The target was a response regulatory domain-containing protein, with the sequence: MPDKSLRILIADAQHFNRLRIERLFNQLGYFRVAPVHSLDELLPLVEYAGEPLDLVLVNGAMASEGLDLFSFLADNRQVHHGFIFNEQQAPLPPVAGKVQVSQAALPDLACIMQLMSTVDRRLPLVGTVISVR

The starting design was a 78-residue minibinder, with the sequence: MKIKELEDEYLLRRLLVTSNGKRYSVSVYKEDDEIMVDVTNLKTFEKLRTTDVDKIKDKELRKVAYELVDEIEEEIKQ

Co-folded model of the target and the binder:
């Protein structure tokens, strides 16, 4: 049962990429998805989140001089989990803690399913009304 | 880094803070010969995606959505 309260941020400069990824999350029952198209939008949105964001996906191509995306996500108390896709820089950082990295240009459904198995800790509650999406 | 939308894809986007202090994104884009409006609350991540701007209950958001719809329709006519 997906936790429909999870807040998922998708950062990618291309609208089509953001929409495609959002639809994969929607297929899995996650609808609280916010798209951003630049680091200028990403950074303050994470800072002003109030409660930590459950998952932040970032296109690795958005990296800029002076900002290490991996360290930003890994060291940020406002981010519970991070995922960097389209990461072309090698070697990839060691997977430790809450940030995963992929060289794939876009995550597919299987990738998102595997990612959410780590992110979504919701267990079915016996005797509770279960909402569908 | 790709920072431009595809040329045959129309998108207008605005971030705003309404008078009651809430943060939103309003995106208007063409999809399958329809003009789609996407209003996302940037704190809760709740959204309304619709082809009917009048479904947007907040008058400030609705005004922005109408402005963007008018603008994107002019861009498409070109």

The site centred on the target's strand residues R7 to L9 and V33 to V36, together with nearby R32, H37 and L53. Helices contributed H15, R18, L19, E22 and R23 in one stretch, and E41, L45 and Y48 in another. The binder met this surface with its strands and their connecting loops. All structures and effects on binding described here were predicted by computation, and none was measured.

## Step 1: E9D

E9D left predicted affinity essentially unchanged. In the binder's first strand, E9 had rested against target H15, whereas the shorter aspartate made no lasting contact. That contact apparently contributed little, and the starting design remained the parent sequence.

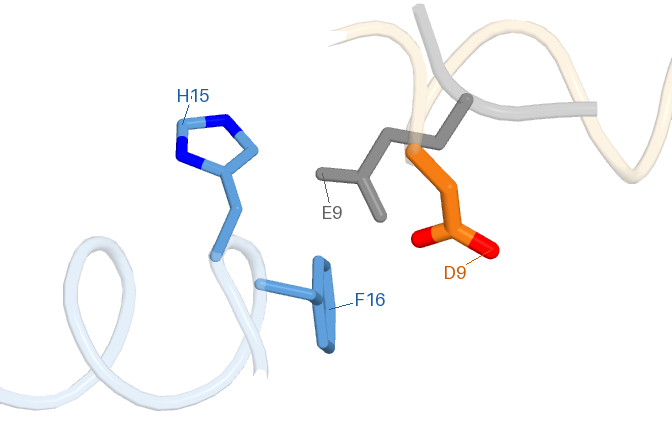
E9D near target H15 and F16, with the old side chain in gray, the new one in orange and target residues in blue. Throughout, dashed lines are the polar contacts of just the one model drawn; only those that persist from model to model count as bonds in the text.

## Step 2: E46Y

With E46Y, the modelled interaction became stronger. The glutamate, in the binder's fifth strand, had formed a salt bridge with target R32. Tyrosine gave this up but stayed against the arginine, perhaps because an aromatic ring suits its flat, charged group. Elsewhere, binder L12 replaced L11 against target H15, and binder Y10 reached target F16, so the gain may not have been purely local. The variant became the parent sequence.

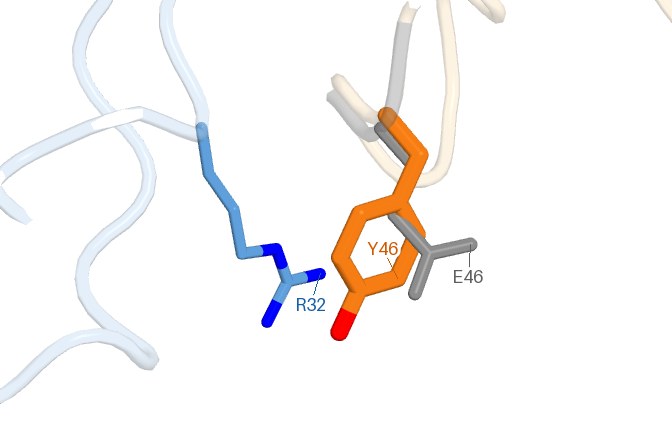
E46Y beside target R32.

## Step 3: F45G

Predicted affinity fell sharply with F45G. From the fifth strand, binder F45 had nestled among target R7, I8, L9, R32, V33, A34, L45 and L53. With glycine there, the binder could no longer be placed reliably. Removing the ring probably left this largely nonpolar patch uncovered, and glycine may also have loosened the strand.

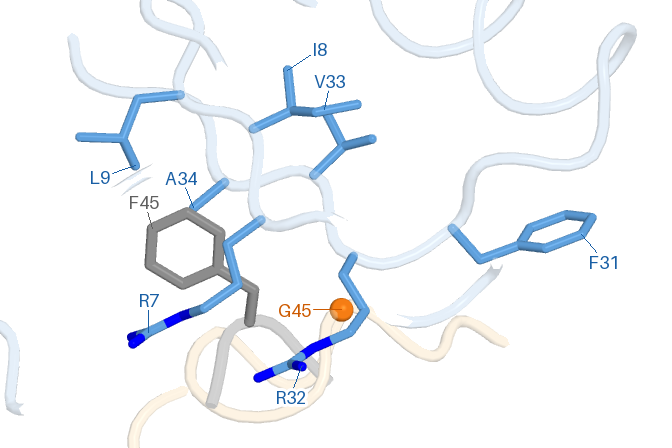
F45G among target R7, I8, L9 and F31 to A34.

## Step 4: L42P

L42P made the binder much less likely to bind, by the model. Proline in this binder loop still touched target L45, as leucine had, but the binder shifted, and its R14 lost a hydrogen bond to the backbone of target P35. Proline restricts the backbone and lacks an amide hydrogen, so a distorted loop was a plausible cause.

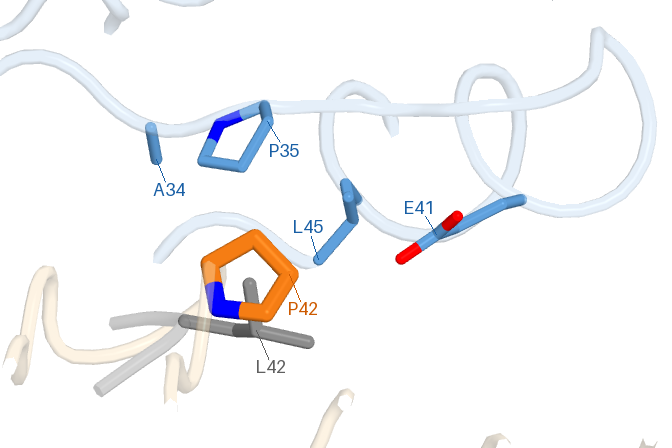
L42P with target A34, P35, E41 and L45.

## Step 5: T44Q + R49N

The pair T44Q + R49N was expected to reduce affinity greatly. The backbone of binder T44, in a loop, had hydrogen-bonded to target R32, while binder R49, in the fifth strand, had formed a salt bridge with target E22. No dependable complex emerged for the variant. Neutral asparagine could not preserve the charge pairing, but the two effects were not separable.

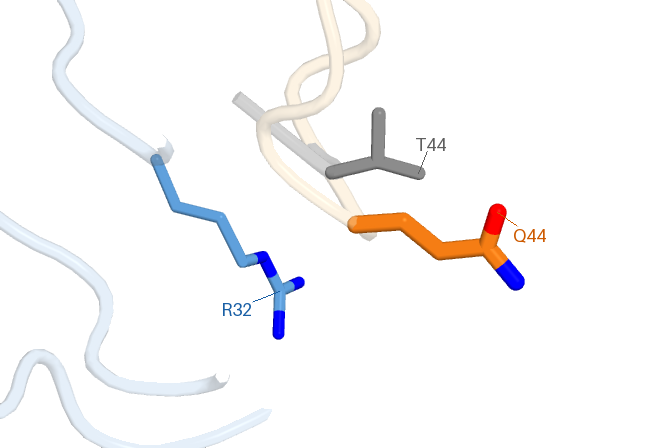
T44Q next to target R32.

## Step 6: S25N + K47F

S25N + K47F weakened the modelled interaction severely, leaving the binder's placement uncertain. Binder S25, in the third strand, had made no persistent contact. Binder K47, in the fifth, had both paired with target E22 and donated a hydrogen bond to the backbone of target V33. A phenylalanine side chain can do neither, which made K47F the likelier cause, although it was not tested alone.

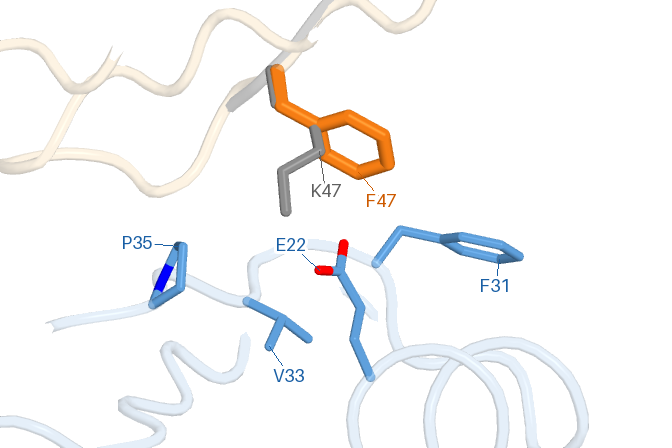
K47F, superimposed on the parent's pose, with target E22, F31, V33 and P35.

## Step 7: K43D + Y46L

Predicted affinity rose markedly with K43D + Y46L, and both substitutions entered the parent sequence. The local contacts scarcely explained this: binder loop residue 43 kept its main-chain hydrogen bond to target R7, and leucine lay against target R32 as tyrosine had.

Further away, the binder's first strand gained contacts, with L6 meeting target E41 and E7 forming a salt bridge to target R18 while touching target H37. Some others faded, including that of binder Y10 with target F16. This readjustment may have produced the gain, but neither substitution could be credited individually.

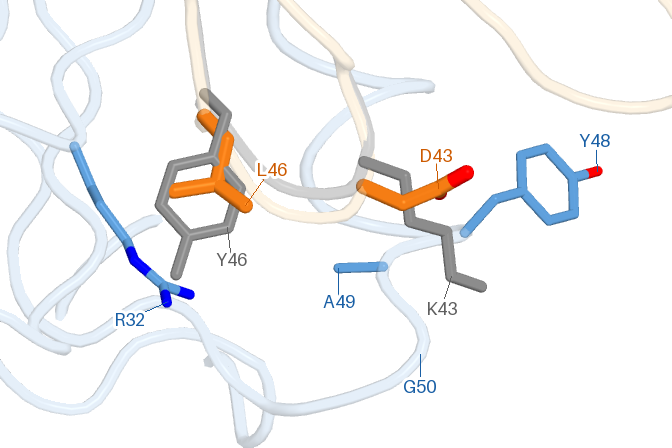
K43D + Y46L with target R32, Y48, A49 and G50.

## Step 8: L12F + D43K

By the model, L12F + D43K made binding far less likely. Binder L12, in the second strand, had leaned on target H15, but phenylalanine found no stable partner. Lysine at binder position 43 retained the main-chain bond to target R7. The binder moved, bringing its L11 to target H15 and losing the first-strand contacts with target E41 and R18. These changes pointed more towards position 12, without clearing the charge reversal.

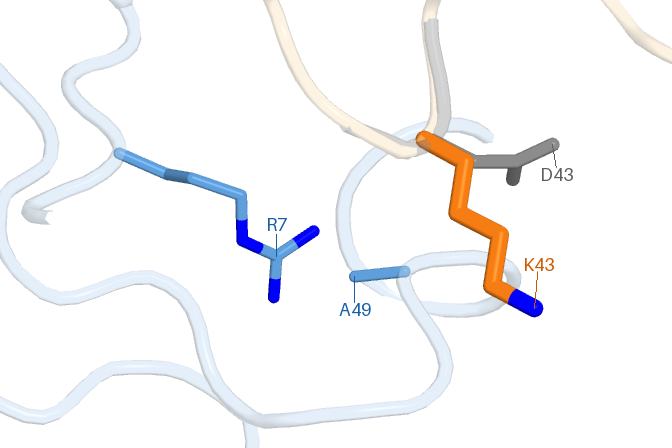
D43K near target R7 and A49.

## Step 9: L12F

L12F alone also lowered predicted affinity steeply. Again the phenylalanine lost touch with target H15, and binder L11 took its place. Binder R13 replaced R14 in bonding to the backbone of target P35, and binder L6 left target E41. The larger ring seemed to fit poorly where leucine had sat, causing neighbouring residues to trade roles. A large loss therefore did not require D43K.

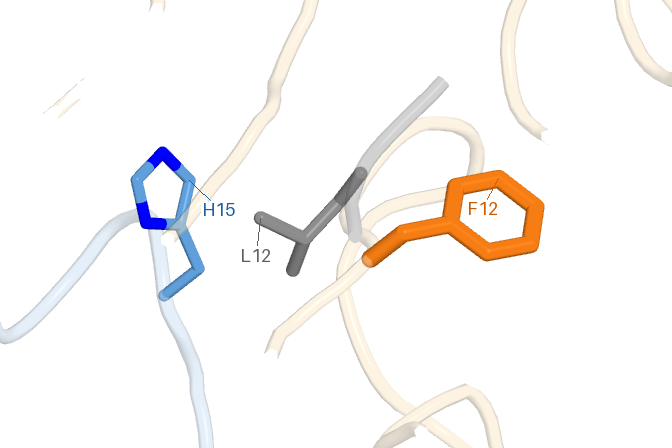
L12F beside target H15.

## Step 10: L42R + D43Q

L42R + D43Q was expected to enhance affinity and was adopted into the parent sequence. Binder L42 had by now only grazed target A34 and L45. Arginine lay along target E41 and L45 and formed a salt bridge with the glutamate, a natural match for a long side chain with a charged tip. Binder Q43 kept the main-chain bond to target R7 and added a hydrogen bond to the backbone of target A49. Either substitution could have contributed.

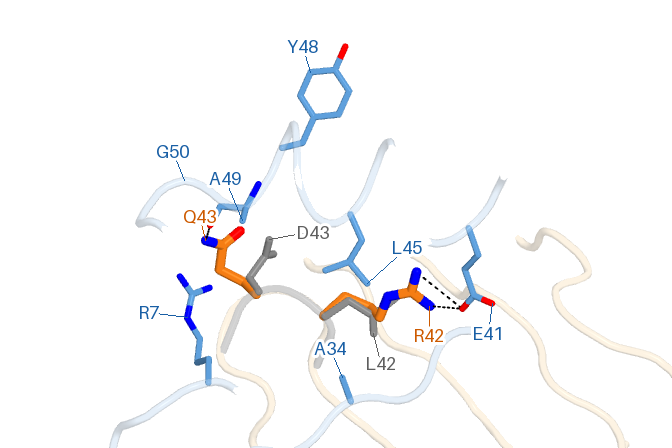
L42R + D43Q with target R7, A34, E41, L45 and Y48 to G50.

## Step 11: R42L

The reversion R42L made the modelled interaction much weaker. Leucine still reached target L45 but could not pair with target E41. Binder Q43 also lost its bond to target A49, as did binder L6 its bond to target H37. Arginine thus mattered in this background, probably both through its salt bridge and by steadying other contacts.

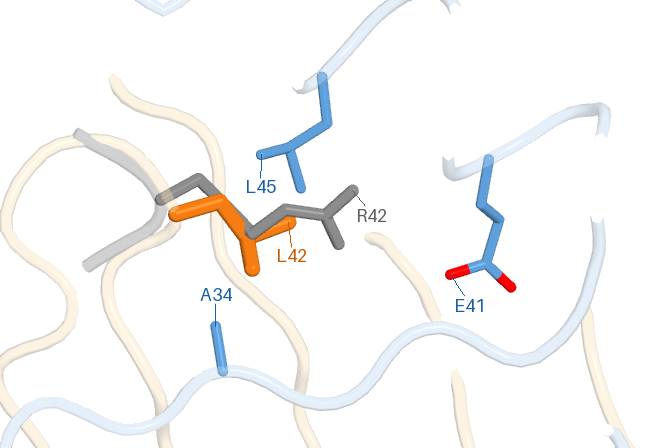
R42L with target A34, E41 and L45.

## Step 12: L12Y + R42L

A large drop in predicted affinity followed L12Y + R42L. Binder position 42 again lost its salt bridge to target E41, and tyrosine at position 12, like phenylalanine, ceded target H15 to binder L11. The binder changed position, and its E7 parted from target R18. Since R42L was already very costly alone, the tyrosine's share remained unknown.

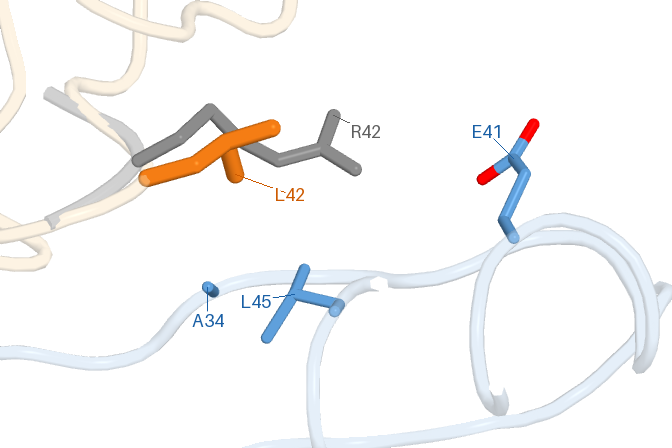
The R42L substitution of this pair, near target A34, E41 and L45.

## Step 13: F45Q

F45Q was expected to reduce affinity substantially. The binder's ring had covered the patch around target I8, L9, A34 and L53, and with glutamine no trustworthy arrangement of the two proteins was found. Unlike glycine, glutamine retains considerable length, but its polar amide was presumably a poor substitute on this nonpolar surface.

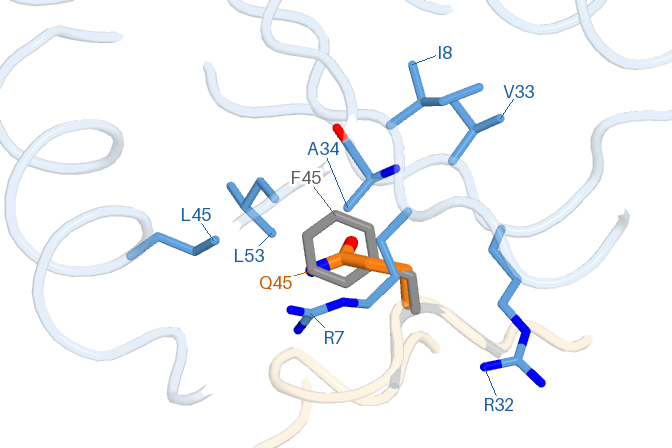
F45Q, overlaid on the parent's pose, with target R7, I8, R32 to A34, L45 and L53.

## Step 14: S19H

The modelled interaction was about as strong with S19H as without it. Neither serine nor histidine at this position in the binder's second strand engaged the target consistently, which fitted the neutral result. The parent sequence kept its serine.

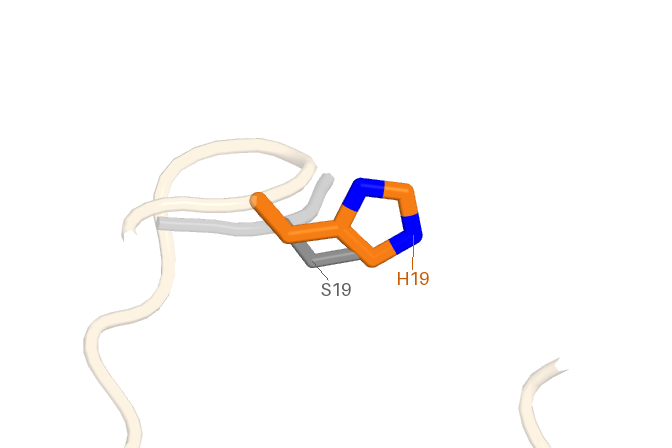
S19H, with no target residue close enough to be drawn.

## Step 15: R14V + Y29Q

With R14V + Y29Q, the model judged binding far less likely and gave no reliable complex. Binder R14, in the second strand, had hydrogen-bonded to target H37 and the backbone of P35 and paired with target E41, despite lying near the like charge of target R18. Binder Y29, in the third strand, had covered target H15 and L19. Valine cannot supply those polar bonds, and glutamine lacks the aromatic face, so either loss might have been responsible.

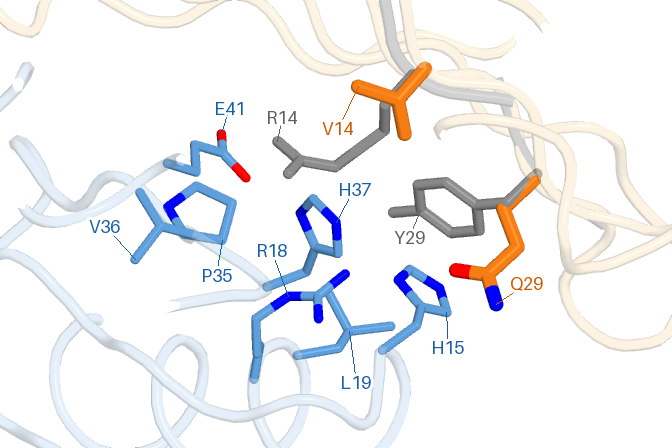
R14V + Y29Q, placed on the parent's pose, with target H15, R18, L19, P35 to H37 and E41.

## Step 16: Y29E + Q43R

Y29E + Q43R sent predicted affinity far below that of the parent sequence, and the binding geometry became uncertain. Glutamate replaced the ring that had lain against target H15 and L19. Arginine replaced the glutamine bonded to target R7 and A49, possibly introducing repulsion with R7. Both variants lacking binder Y29 fared badly, which suggested a role for the ring, but each carried a second substitution.

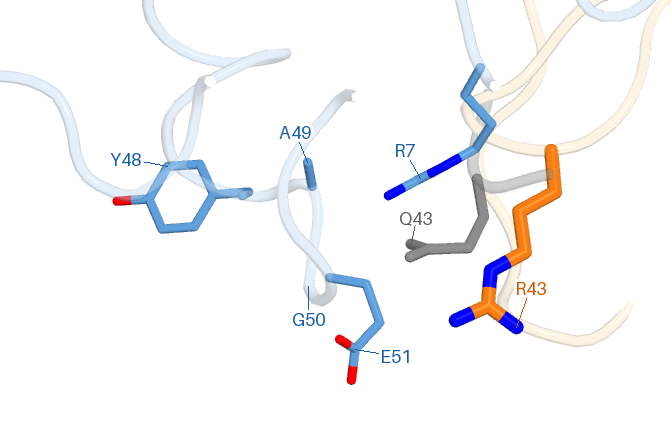
Q43R, superimposed on the parent's pose, with target R7 and Y48 to E51.

## Step 17: F45V

F45V greatly weakened the modelled interaction. Whereas phenylalanine had spanned the patch from target I8 and L9 to L45 and L53, the valine variant could not be positioned with any certainty. Valine is hydrophobic and well suited to strands, so these properties alone appeared insufficient without the size and reach of the ring.

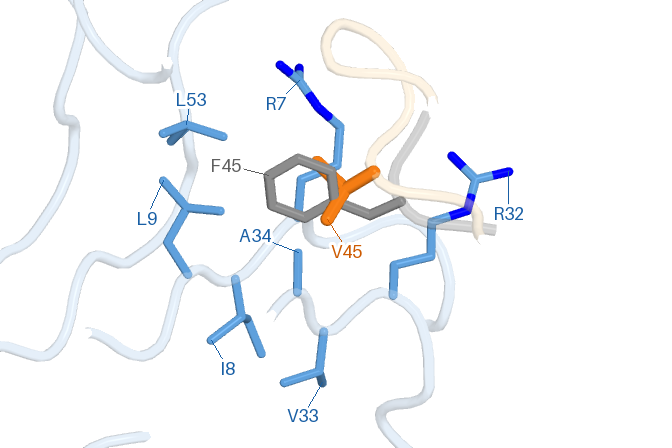
F45V among target R7 to L9, R32 to A34 and L53.

## The resulting design and the target's preferences

The best design was the parent sequence established in step 10: MKIKELEDEYLLRRLLVTSNGKRYSVSVYKEDDEIMVDVTNRQTFLKLRTTDVDKIKDKELRKVAYELVDEIEEEIKQ

It differed from the start by L42R + K43Q + E46L, and its predicted affinity was much higher.

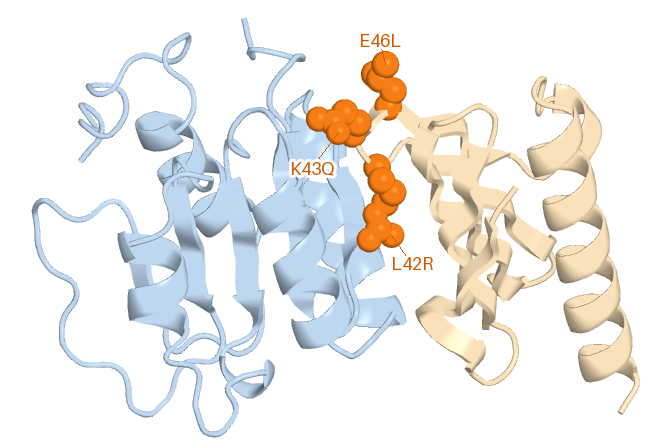
The whole final complex, with the target in pale blue, the binder in pale orange and the side chains of L42R + K43Q + E46L as orange spheres.

The predictions most clearly favored phenylalanine at binder position 45, over the patch around target I8, L9, A34 and L53. Single substitutions also supported arginine at binder position 42, facing target E41 and L45, and leucine at position 12, against target H15. At binder position 46, an uncharged side chain resting on target R32 served well, with no need for a salt bridge.

With less certainty, because they were changed only in pairs, the predictions favored keeping binder K47 and R49 as positive partners for target E22, binder R14 for its bonds to target P35, H37 and E41, and binder Y29 as a ring over target H15 and L19. Binder position 43 held target R7 through its main chain, with glutamine adding a bond to target A49, while the substitutions tried at positions 9 and 19 made little difference. The changes to avoid, by the model, were a small or polar residue at binder position 45, proline or a return to leucine at 42, and phenylalanine, perhaps also tyrosine, at 12.